Engineer: A histidine sits on a loop between helices in this target, a MafI family immunity protein from Marinobacter.

The target sequence is: MSARLTAQQVSKALFDADPMNTCCRENDCFDEYDYVAEAVTERLAEGLSLDQALVEEISKWFFDGAHFDVSRLTLAFKLLREEW

The starting nanobody is: QVQLVESGGGLVQPGGSLRLSCAASRSLSSFDVSGWYRQAPGKERESVASHIGSGGTSYADSVKGRFTISRDNAKNTVYLQMNSLKPEDTAVYYCTTLWSDSYELSWGQGTQVTVSS

A model of the two together, with the target as the first chain:
Amino acid sequence: MSARLTAQQVSKALFDADPMNTCCRENDCFDEYDYVAEAVTERLAEGLSLDQALVEEISKWFFDGAHFDVSRLTLAFKLLREEW
Amino acid sequence: QVQLVESGGGLVQPGGSLRLSCAASRSLSSFDVSGWYRQAPGKERESVASHIGSGGTSYADSVKGRFTISRDNAKNTVYLQMNSLKPEDTAVYYCTTLWSDSYELSWGQGTQVTVSS
Repeated sequence: MSARLTAQQVSKALFDADPMNTCCRENDCFDEYDYVAEAVTERLAEGLSLDQALVEEISKWFFDGAHFDVSRLTLAFKLLREEW
Repeated sequence: QVQLVESGGGLVQPGGSLRLSCAASRSLSSFDVSGWYRQAPGKERESVASHIGSGGTSYADSVKGRFTISRDNAKNTVYLQMNSLKPEDTAVYYCTTLWSDSYELSWGQGTQVTVSS
């Protein structure tokens, strides 16, 4: 099977990792990262690596395209790898 | 163990330039994320530049237009070109790599940059 990630898998990993500290789990906002996750899968389909897709979309959605500390995404990346 | 070794720091006058190098002890892949952080005395460490392995870069607003991160995969080396240096750039500079196969973050030991008139 292809190692391509689905939007649901990406959304779950981001929800669990909550790299932006939105408290989505505590507030039962299960869809907090759904739109980001869909955008990430679109970037993957365009040929971007997981790392580039996730960093660019997090930057776009949470930082208005600006620089941010990429180490915030370490757990999200690890969860996505482990779900495979 | 993986080692990242910075070099190229030193004392420079305001308006001057320095090029920092970070040699990695293992091959850098197109999926590894490289970065530079800095920490001035009494301040928190901050991310100043990132190189996402497929060529994307980003910079903190305080250095945008003056600093350039680049990578030479043949030499397993990450660079930070620092131009138009200001006294507020004085800090210890650390290189980092977020390894795509483990998603662990490695840090160098740091190199001092001092900008003083």

How do they meet?

Analyst: That histidine, H67, and nearby D69 hydrogen-bond to the binder: H67 to S47 and S58, D69 to Y37. On the target's helices, D51, Q52, V55, F77 and R81 meet the CDR loops. Numbering is sequential along each chain. All structures and binding effects here come from evaluating computer models, with nothing measured.

Engineer: What does S58H do in CDR2?

Analyst: Predicted binding is much weaker. Serine hydrogen-bonds to the target's H67 and rests against it, while the variant has no reliable pose. A bulky ring probably crowds a spot suited to a small hydroxyl.

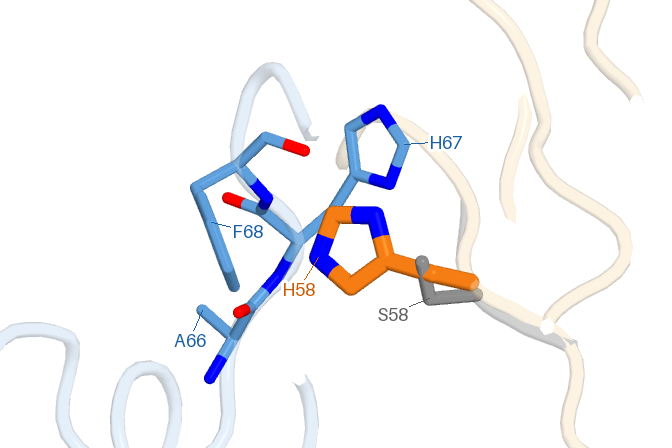
S58H near target A66, H67 and F68, with the old side chain gray, the new one orange and target residues blue. In every panel, a dashed line is a polar contact in that particular model; the text follows the consensus of the predictions, so the two can differ.

Engineer: And G56T, in the same loop?

Analyst: Predicted binding is essentially unchanged. Threonine adds a hydrogen bond to target Q52 where glycine has no lasting contact, but that brings no clear benefit.

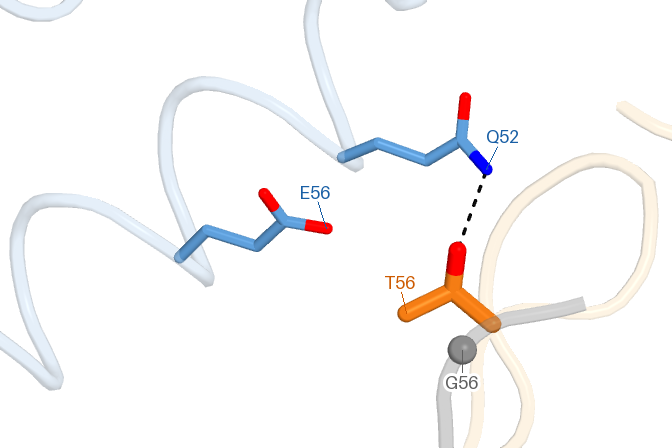
G56T beside target Q52 and E56.

Engineer: How about F31R in CDR1?

Analyst: It makes little difference to predicted binding. Phenylalanine lies against target S49, whereas arginine only grazes S49 and D51, so the ring seems dispensable.

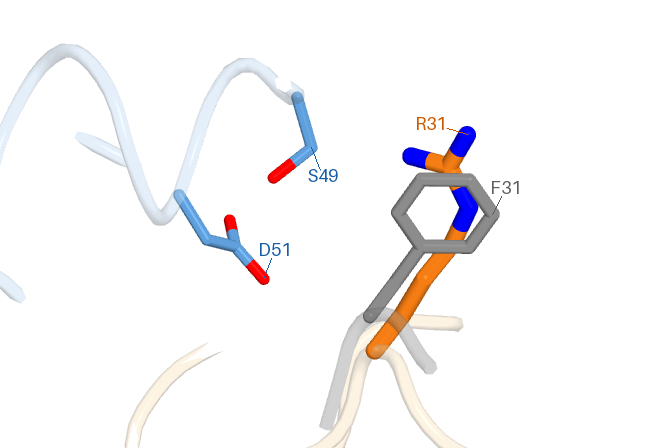
F31R with target S49 and D51.

Engineer: What about I52Y in CDR2?

Analyst: Predicted binding stays about level. Isoleucine packs against target Q52 and V55. Tyrosine keeps V55, and the backbone of binder G53 gains a hydrogen bond to D51, perhaps an even trade.

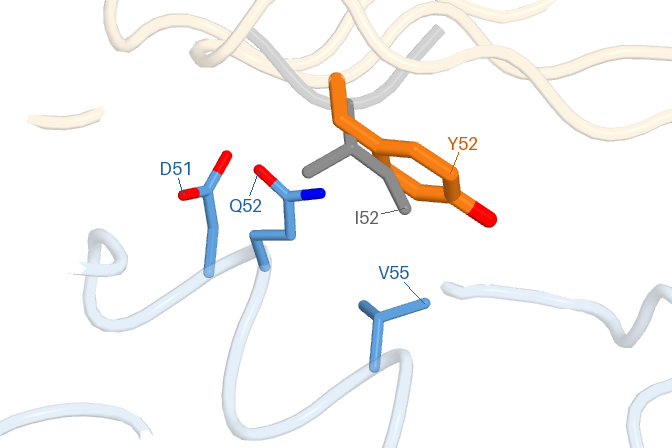
I52Y near target D51, Q52 and V55.

Engineer: Suppose F31V/S50D/S58H/D101N go in together.

Analyst: Predicted binding is far weaker, and the pose is uncertain. The mutations affect binder residues facing target S49, the H67 loop and R81. S58H is damaging alone and could suffice, so the others can't be judged individually.

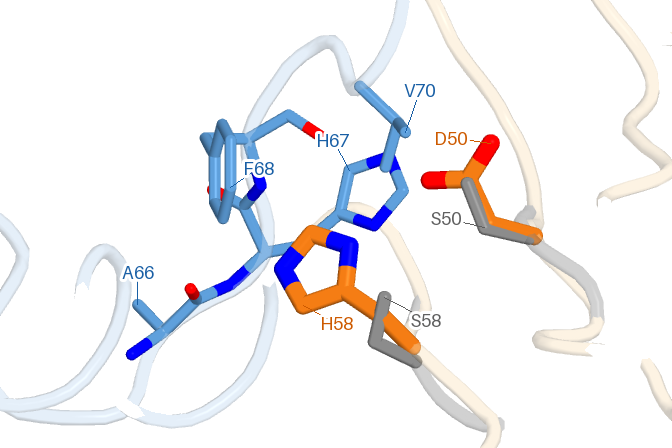
S50D and S58H with target A66, H67, F68 and V70.

Engineer: Does S54G in CDR2 change anything?

Analyst: Predicted binding hardly moves. Serine only brushes target S49 and Q52, and glycine still brushes Q52, so there is apparently little to lose.

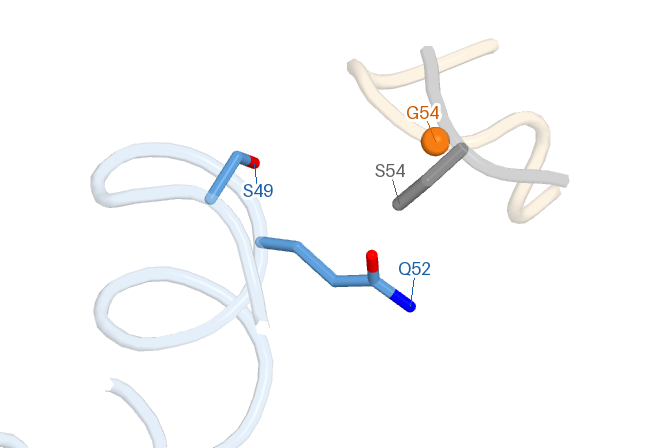
S54G near target S49 and Q52.

Engineer: And Y59V, further along CDR2?

Analyst: The variant is predicted to bind about as well as the parent. Both side chains just skim target H67. Binder V33 stops packing against D51, at no evident cost.

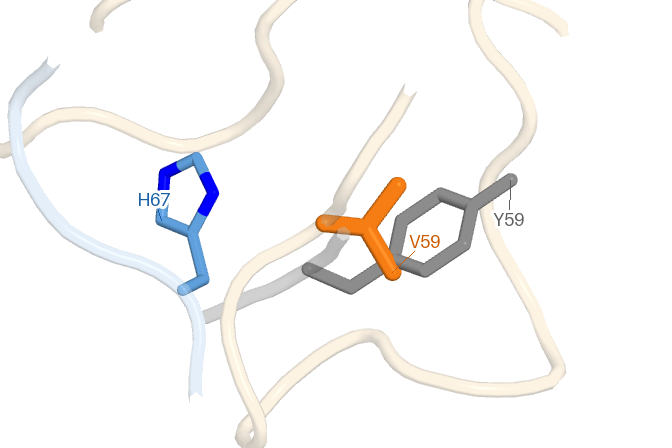
Y59V beside target H67.

Engineer: What does S100L do in CDR3?

Analyst: It weakens predicted binding. Serine sits at the fringe of target D51 and R81, and with leucine the binder can't be placed reliably. A larger, greasy group may fit poorly beside those charges.

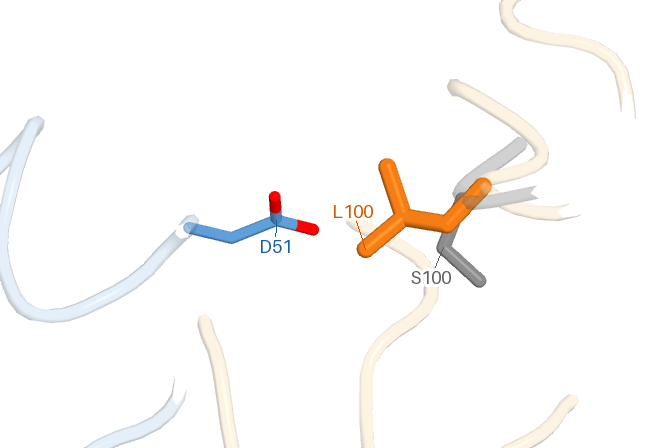
S100L near target D51.

Engineer: How does F31Q fare?

Analyst: Predicted binding is about the same. Glutamine replaces packing against target S49 with a hydrogen bond, and the backbone of binder S58 gains one to H67. Position 31 appears tolerant.

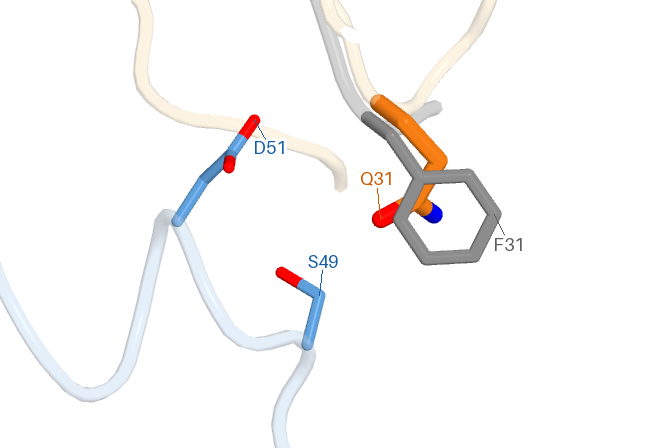
F31Q with target S49 and D51.

Engineer: And I52Q?

Analyst: Predicted binding is weaker. Isoleucine's fit against target Q52 and V55 gives way to an uncertain pose. Since tyrosine is tolerated, the position probably needs a substantial nonpolar surface to cover V55, which an amide supplies poorly.

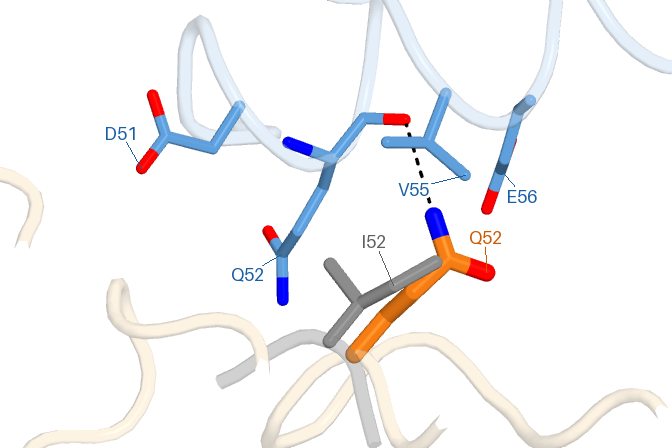
I52Q among target D51, Q52, V55 and E56.

Engineer: What happens with Y103T in CDR3?

Analyst: Weaker binding is predicted, with no dependable pose. Tyrosine lays its ring against target F77 and R81 while hydrogen-bonding to D51. Threonine has a hydroxyl too, but is probably too short to do both jobs.

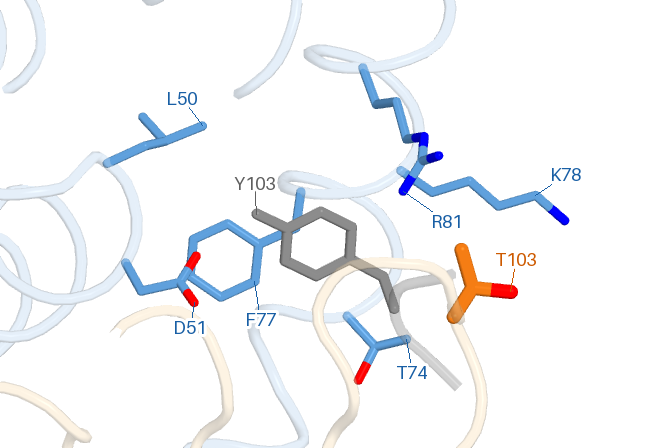
Y103T with target L50, D51, T74, F77, K78 and R81.

Engineer: Take F31L/S58K/S100Y/S102G as a set.

Analyst: Predicted binding comes out weaker, and the binder's placement is unclear. The set removes the serine that bonds to target H67 and enlarges the one near D51 and R81. Both echo earlier losses, though no mutation is isolated here.

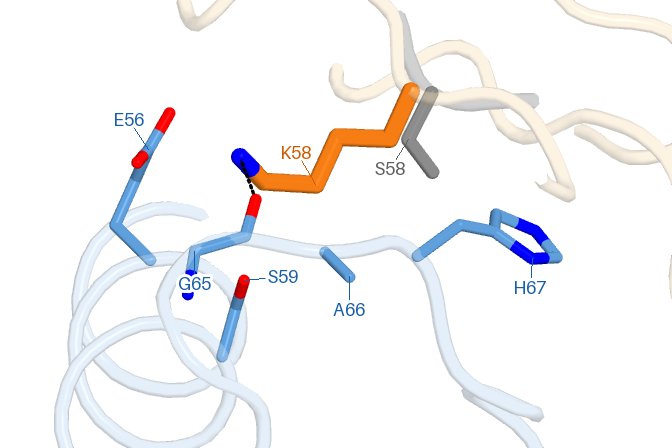
S58K near target E56, S59, G65, A66 and H67.

Engineer: What about Y59L?

Analyst: There is no real shift in predicted binding. Leucine, like tyrosine, only grazes target H67. Binder A60 now leans on H67, while V33 loses its packing against D51.

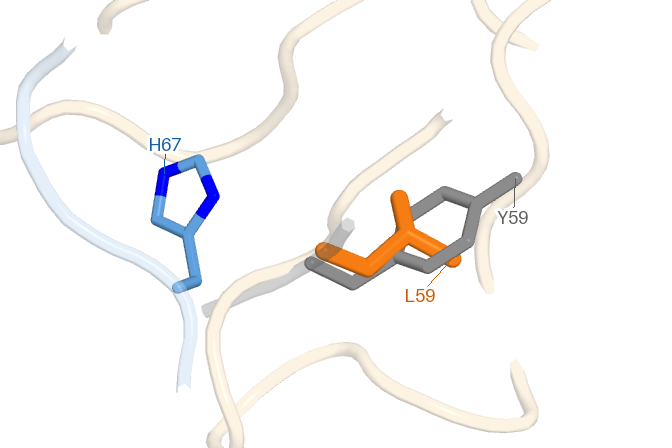
Y59L next to target H67.

Engineer: And D101G in CDR3?

Analyst: Predicted binding becomes much weaker, with no settled pose. Aspartate hydrogen-bonds to target R81 through its backbone, which glycine also has, so that contact alone doesn't explain it. Glycine may loosen the loop, or the negative charge near R81 may matter.

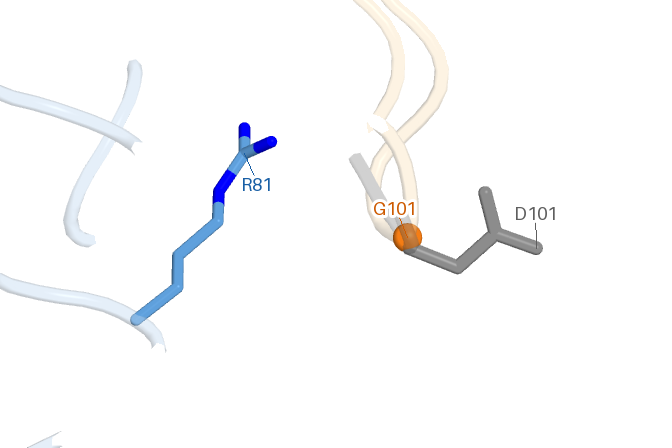
D101G with target R81.

Engineer: How does V33K in CDR1 do?

Analyst: It is predicted to bind far more weakly. Valine packs against target D51, and lysine yields no trustworthy pose despite its complementary charge. The space is probably too tight for so long a side chain.

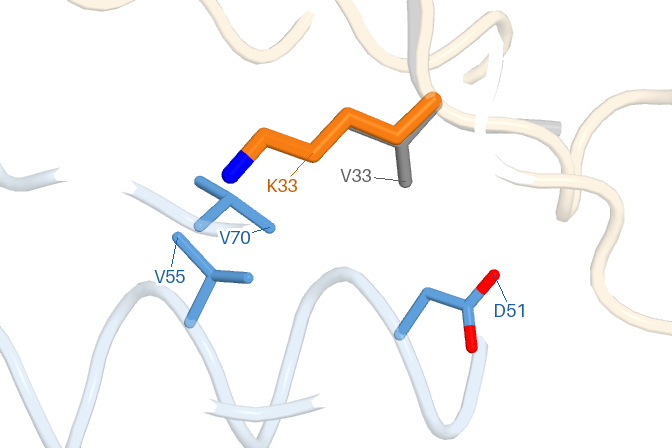
V33K near target D51, V55 and V70.

Engineer: And V33N?

Analyst: Predicted binding is stronger, and this variant becomes the parent. Asparagine hydrogen-bonds to target D51 where valine only packs, and binder I52 gains contact with V70. A compact amide seems to satisfy the carboxylate without crowding it.

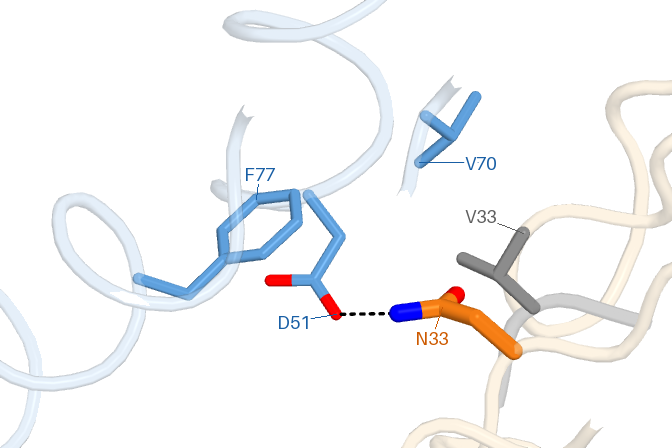
V33N with target D51, V70 and F77.

Engineer: On that parent, what does L28I do in CDR1?

Analyst: It strengthens predicted binding and is carried forward. Neither side chain has a lasting target contact. Elsewhere, binder E104 gains a salt bridge to target K78, while Y103 stops packing against K78. The effect looks indirect, perhaps through loop shape.

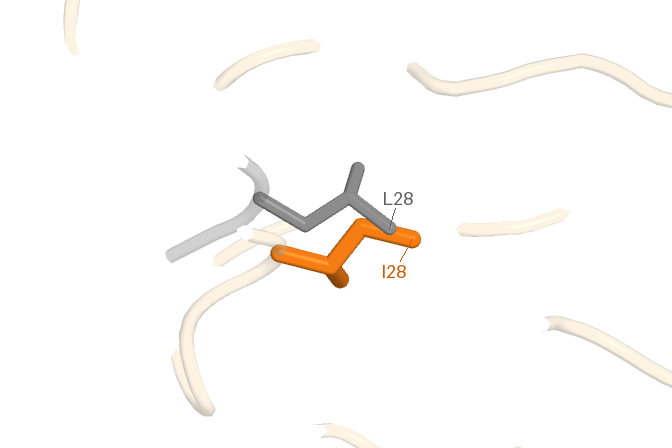
L28I, with no target residue close enough to draw.

Engineer: What about adding S30R/F31S/G56T/S102D?

Analyst: Predicted binding is stronger, and the whole set is kept. Where glycine only brushes target Q52, T56 hydrogen-bonds to Q52 and E56 and packs against E56. Binder Y103 regains K78. Position 30 still makes no lasting contact, while 31 and 102 still just skim D51 and K78, respectively. T56 has the most visible role, but G56T alone is neutral on the starting design, so no single mutation earns the credit.

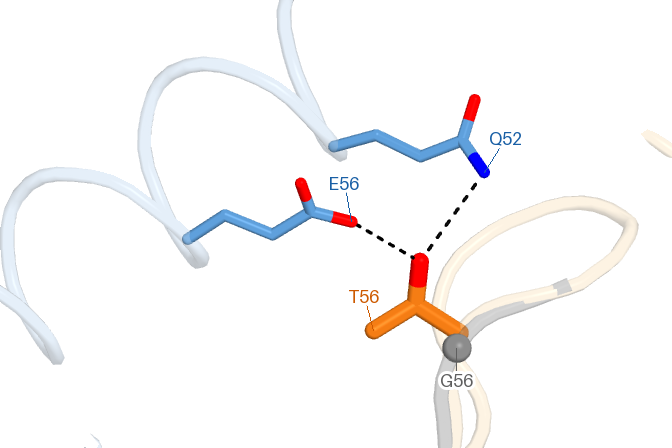
G56T, one mutation of the set, with target Q52 and E56.

Engineer: Which design is best overall?

Analyst: The one carrying L28I/S30R/F31S/V33N/G56T/S102D. Its predicted binding is much stronger than the starting design's, and its interface is modelled with confidence.

Its sequence is: QVQLVESGGGLVQPGGSLRLSCAASRSISRSDNSGWYRQAPGKERESVASHIGSGTTSYADSVKGRFTISRDNAKNTVYLQMNSLKPEDTAVYYCTTLWSDDYELSWGQGTQVTVSS

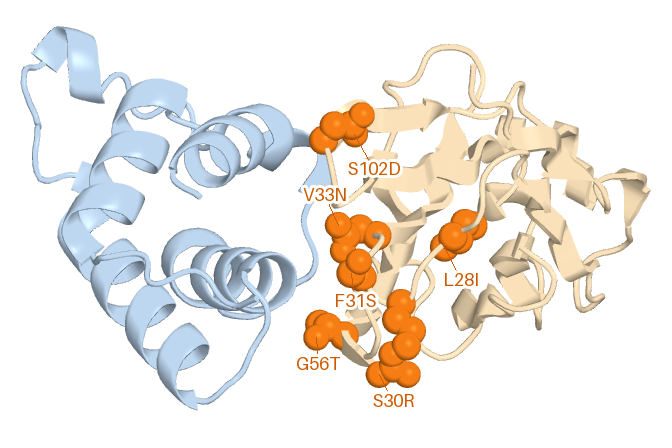
The final complex, with the target pale blue, the binder pale orange and side chains that differ from the start as orange spheres.

Engineer: So what does this target want from a binder?

Analyst: The predictions favor a compact hydrogen-bonding side chain at binder position 33, facing target D51, and tyrosine at 103, spanning D51, F77, K78 and R81. They favor a sizeable hydrophobic residue at 52 over V55, a small serine at 58 against H67, and aspartate at 101 near R81.

Binder Y37 and S47 hold the target's H67 and D69 loop, L98 covers F77, and E104 pairs with K78, though none of these binder residues is varied. Isoleucine at 28 seems to help indirectly, and threonine at 56 suits target Q52 and E56 without a benefit shown on its own. Binder positions 31, 54 and 59 tolerate the single mutations tried.

The predictions disfavor bulk at 58 or 100, lysine at 33, glutamine at 52, glycine at 101 and losing the ring at 103. An opposite charge or an extra hydrogen bond is not enough by itself to strengthen predicted binding.